A minibinder for a Cys/Met metabolism PLP-dependent enzyme from Collinsella

The surface this binder covers is a mostly helical patch, edged by loops, on a Cys/Met metabolism PLP-dependent enzyme from Collinsella. It mixes aromatic and small nonpolar side chains with charged ones, and the 78-residue minibinder lays a sheet of strands across it. All structures and binding effects described here are computed predictions, and none is a measurement.

The target sequence, which may be one domain of the enzyme, is: MTALEHYANRLHARAVRVCEAASSLEALRKVGILREGTVVGVFVNGEVPEICKPAFSLVGEPPLFFLEDAVHGEHLRVPDMRSLAAAAHEAHASLVLDISSLTSFGCDPLDAGASVCVERLRAGVYAVCVARSGKRGRVFDSYAEQAFRSLVPEGDISPACRDALEHVCSSSYQQSLQKRFDFARAFAEYAAANPLIDSCWYPGLASHPDHAAAASLLRHGFGSLVSIGLSGESSSLRVFQLLGGTEAEQLHLLGGTTVTLIKGESGSYLLFNMGEGNVFELIDQVDNALRKV

The starting binder sequence is: MKFSLRRFNRRDRDVEIVIAQDGDELFINKQISDSNGWSFSFESVGSGARERPPVRTEPRSRPPTPAEIRALIRRFRR

At the outset, the binder's first strand runs past target F280, Y190 and P195, its second lies over A186 and A193, and its third and fourth meet the charged stretch around R185 and E189. Each step alters the current lead, meaning the best design so far, and is compared with it. Residues numbered up to 78 below are the binder's, and higher numbers are the target's.

Step 1 is R6Y, in the first strand, and its predicted effect on binding is strongly favorable. The arginine rests against target Y190 and forms salt bridges with D284 and D287. The tyrosine keeps Y190, adds I283 and hydrogen-bonds to D284. A ring that covers nonpolar surface seems to suit this spot better than a flexible charge, although the pose also shifts, easing a like-charge approach between binder E43 and target E189, so the gain may not all be local. R6Y is carried forward.

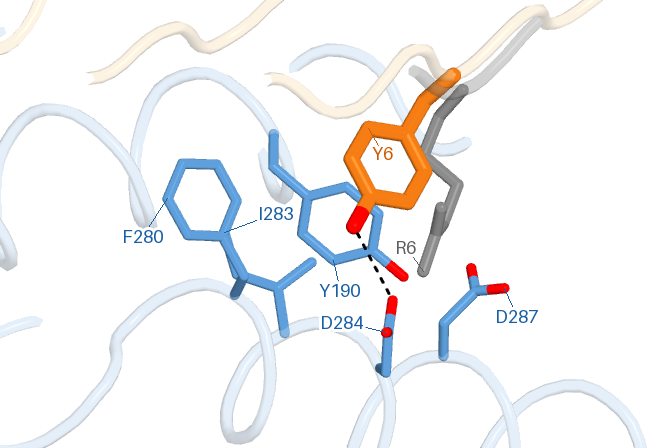
R6Y is shown with target Y190, F280, I283, D284 and D287, with the old side chain in gray, the new one in orange and target residues in blue. Only one of the repeated predictions is pictured each time, with dashes for its possible hydrogen bonds; the text follows the consensus of the predictions, so the two can differ.

Step 2 combines I28D in the third strand with S47D in a loop. Predicted binding falls far behind that of the current lead, and the variant has no reliable placement on the target. I28 had lain against target A186 and E189, while S47 only grazed H220. An aspartate at 28 would trade nonpolar contact for a negative charge beside E189, a plausible cause, though S47D may contribute. Neither is kept.

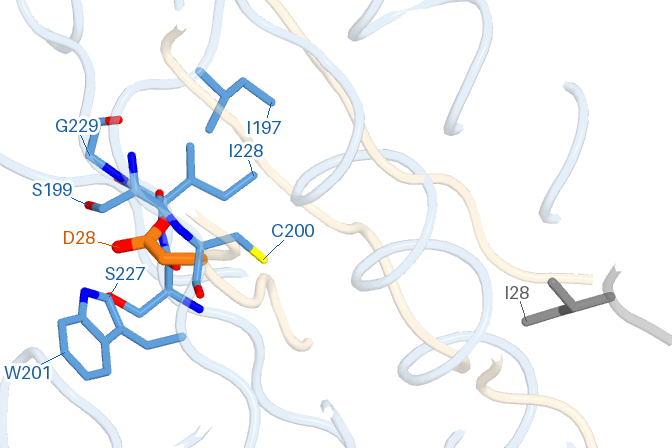
I28D is shown with the variant laid onto the earlier pose, alongside target I197, S199, C200, W201 and S227 to G229.

Step 3 makes the loop substitutions G46T and A49P, and modelled engagement of the target intensifies. Glycine 46 hardly reaches target D182, whereas threonine sits against it and gives it a hydrogen bond. Binder I28 also picks up R185. Position 49 makes no lasting contact as either residue, but proline could stiffen the loop, so the credit cannot be assigned to one substitution. Both join the current lead.

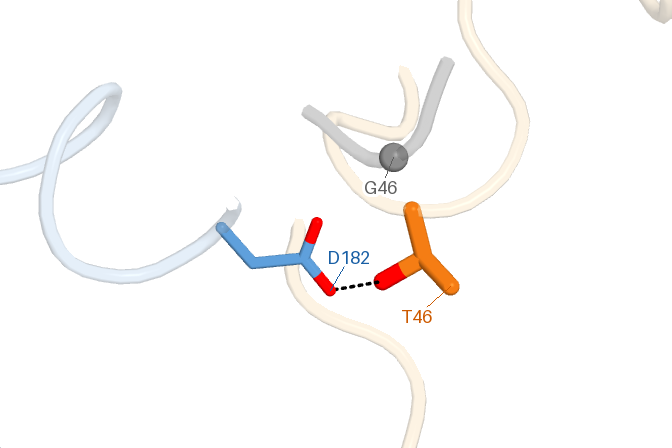
G46T is shown with target D182.

Step 4 adds I19N, in the second strand, which should make binding much weaker. The isoleucine lies against target A186 and F280, and with asparagine the complex has no dependable predicted arrangement. The likely reason is that a polar amide is costly to bury against a methyl group and an aromatic ring. I19 stays.

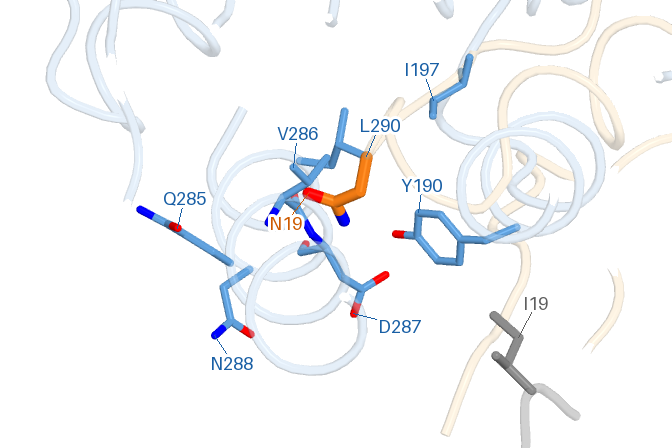
I19N is shown with the variant laid onto the earlier pose, alongside target Y190, I197, Q285 to N288 and L290.

Step 5 pairs L26N in the third strand with E43R in the fourth. The predicted effect is strongly unfavorable, and the binder's position becomes uncertain. L26 had covered target D182 and F183, and E43 had formed a salt bridge with R185. The pair removes a hydrophobic side chain and puts a positive charge where it would face another. Either could account for the loss, and both are dropped.

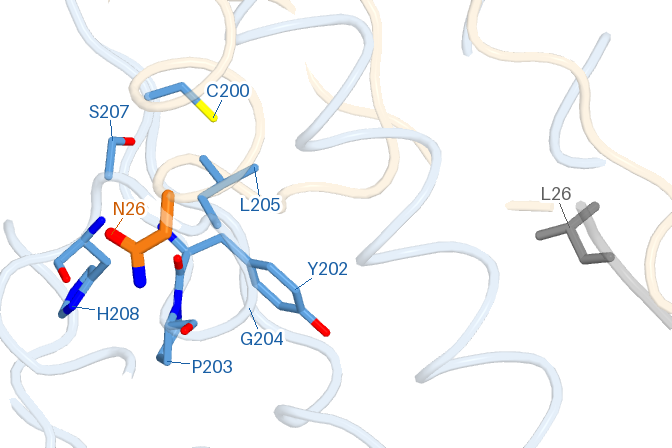
L26N is shown with the variant laid onto the earlier pose, alongside target C200, Y202 to L205, S207 and H208.

Step 6 is F8Y, in the first strand, and its computed binding trails that of the current lead. The phenylalanine nestles among target Y190, A193, N194 and P195. The tyrosine keeps N194 and P195 and gains a hydrogen bond to D287, but loses Y190 and A193. Accommodating the hydroxyl appears to draw the ring off its nonpolar seat, at a cost the new bond does not repay. F8 is retained.

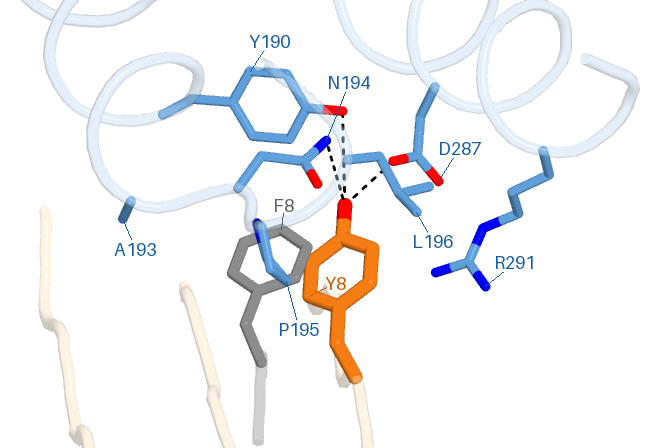
F8Y is shown with target Y190, A193 to L196, D287 and R291.

Step 7 introduces K2E and S4E in the first strand, and predicted engagement grows stronger. Both positions touch target F280 before and after, and E2 adds a hydrogen bond to N278. Elsewhere, binder I17 moves from A193 to E189, Q21 slips off F280, and Y6 loses its hydrogen bond to D284. The glutamates may work by laying their methylene groups on the ring while leaving their charged ends free for water or a polar partner, though their separate shares are unknown. Both are carried forward.

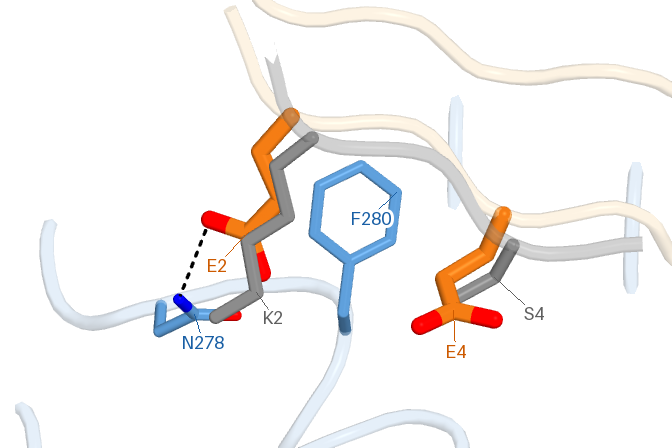
K2E and S4E are shown with target N278 and F280.

Step 8 adds Q21L, in the second strand, which is expected to weaken binding sharply. The glutamine only brushes target F183 and F280, and the leucine variant cannot be placed with any certainty. Leucine might seem a natural partner for these rings, and the contacts do not explain the result. Q21 stays.

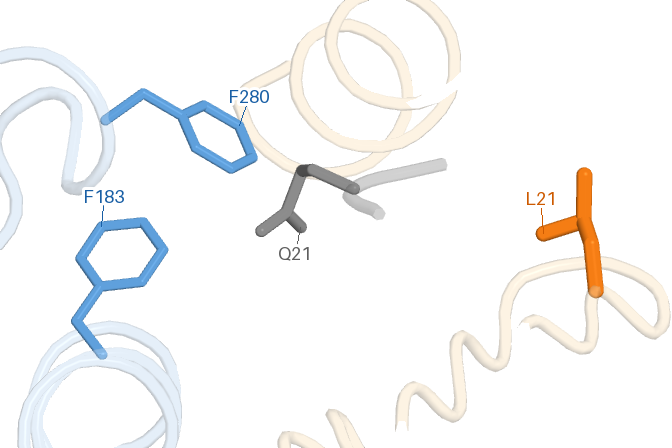
Q21L is shown with the variant laid onto the earlier pose, alongside target F183 and F280.

Step 9 is F3I, in the first strand, and its modelled effect on binding is unfavorable. The phenylalanine skims target F280, while the isoleucine has no persistent contact. Binder R10 exchanges P195 for a hydrogen bond to the N194 backbone, and I17 regains A193. So slight a direct contact explains little, and F3 may instead help support the binder's own sheet. F3I is set aside.

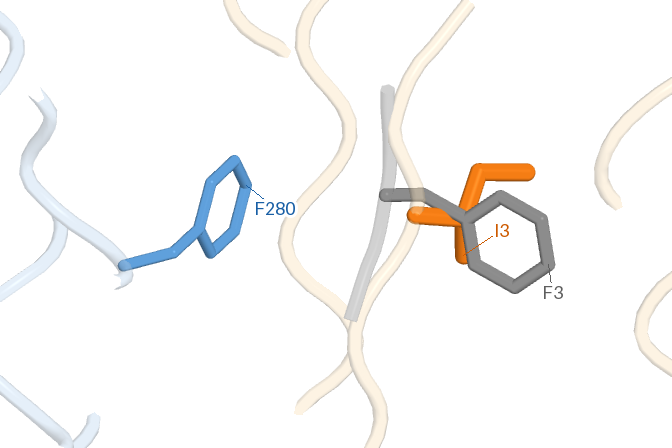
F3I is shown with target F280.

Step 10 combines I28V in the third strand with E51R in a loop, and predicted binding lags far behind that of the current lead. The shorter valine keeps target E189 but loses R185. E51 has no stable contact in the current lead, whereas arginine there comes close to the like charge of R185. Other contacts rearrange, with binder E2 losing N278 and V45 losing D182, while L26 gains F183 and Q21 gains F280. Thinner packing and repulsion are both plausible causes, and neither substitution is kept.

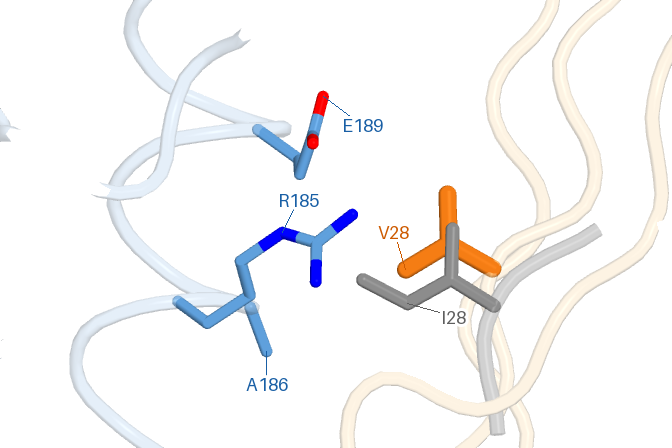
I28V is shown with target R185, A186 and E189.

Step 11 is K30W, in the third strand, and computed engagement wanes steeply. The lysine forms a salt bridge with target E189, while the tryptophan variant settles into no trustworthy binding mode. Losing the charge pair probably matters, and the bulky ring may also fit poorly. K30 stays.

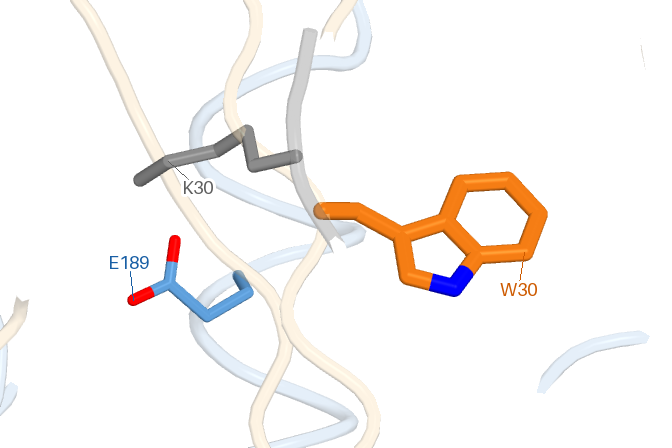
K30W is shown with the variant laid onto the earlier pose, alongside target E189.

Step 12 adds N36G, in a loop, which should leave binding about the same. Neither residue makes sustained contact with the target, consistent with a position away from the interface. The current lead is unchanged.

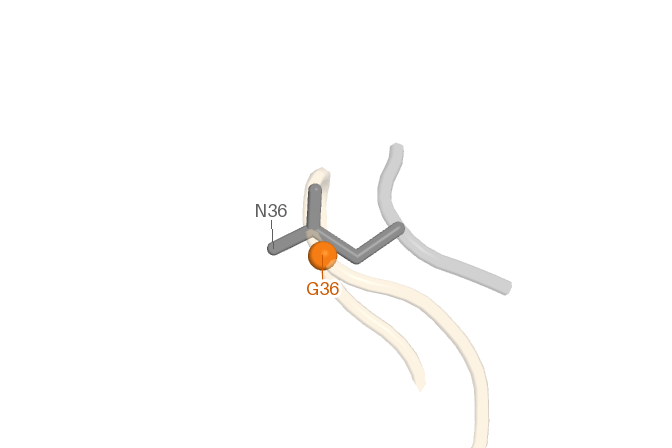
N36G is shown, with no target residue near enough to be drawn.

Step 13 pairs R10K in a loop with S39L in the fourth strand, and the predicted effect is essentially null. R10 rests on target P195. The lysine lies along A193, N194 and P195 and hydrogen-bonds to the backbone of A192, N194 and I197, while position 39 stays clear of the target. The new bonds may merely replace ones made with water, or S39L may offset a gain. Neither is adopted.

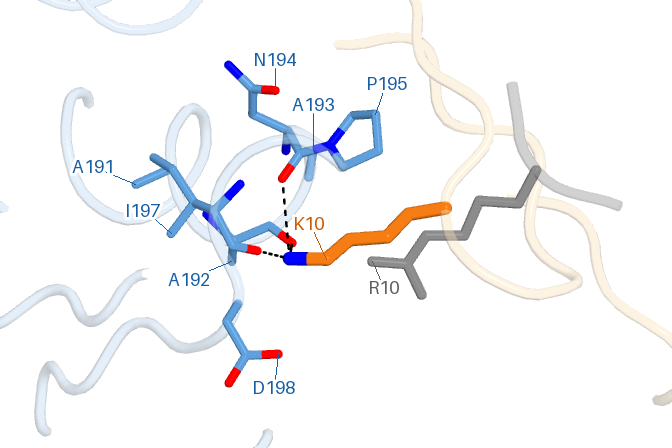
R10K is shown with the old binder laid onto the new pose, alongside target A191 to P195, I197 and D198.

Step 14 is E4F, in the first strand, and its modelled binding falls well short of the current lead's. The phenylalanine keeps target F280 and adds I283, but farther off, binder I17 loses E189, I28 loses R185 and T46 loses Q178. The ring may wedge this edge of the sheet in a way that serine and glutamate do not, loosening the opposite side. E4 stays.

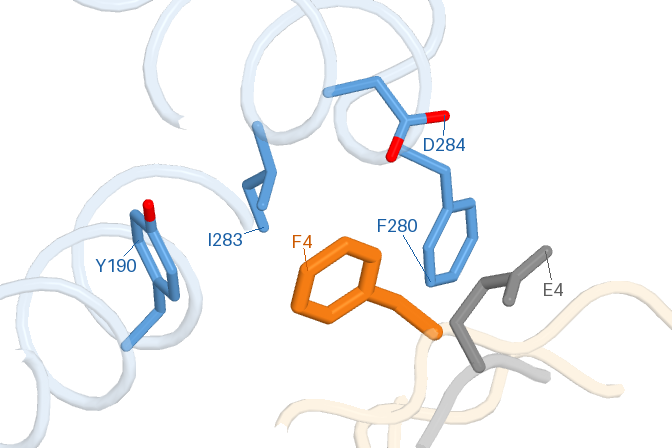
E4F is shown with target Y190, F280, I283 and D284.

The best design overall is the one from step 7. It carries K2E, S4E, R6Y, G46T and A49P, has a confidently modelled interface, and is predicted to bind far better than the start.

Its sequence is: MEFELYRFNRRDRDVEIVIAQDGDELFINKQISDSNGWSFSFESVTSGPRERPPVRTEPRSRPPTPAEIRALIRRFRR

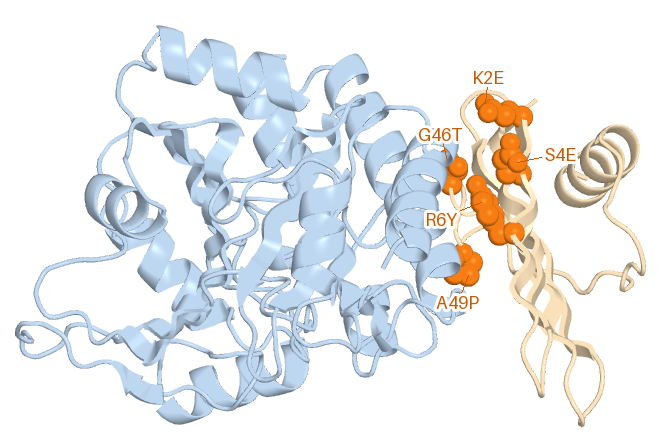
The final complex is shown with the target in pale blue, the binder in pale orange and the side chains that differ from the start as orange spheres.

The predictions favor a nonpolar center on the binder, with tyrosine at 6 against target Y190 and I283, phenylalanine at 8 between Y190 and P195, and isoleucine at 19 on A186 and F280. Around it they favor lysine at 30 for target E189, glutamates at 2 and 4 beside F280, and threonine at 46 for D182, with proline at 49. The last four were introduced in pairs, and the case for keeping binder L26, I28 and E43 along target D182 to E189 likewise rests on paired substitutions.

The predictions argue against polar replacements in the nonpolar center, as at 8 and 19, and more tentatively against positive charge near target R185 or negative charge at 28 beside E189. They also disfavor added hydrophobicity at binder positions 4, 21 and 30, and favor leaving F3 in place. An extra local contact is a poor guide on this surface, where predicted binding seems to depend on keeping the whole sheet seated.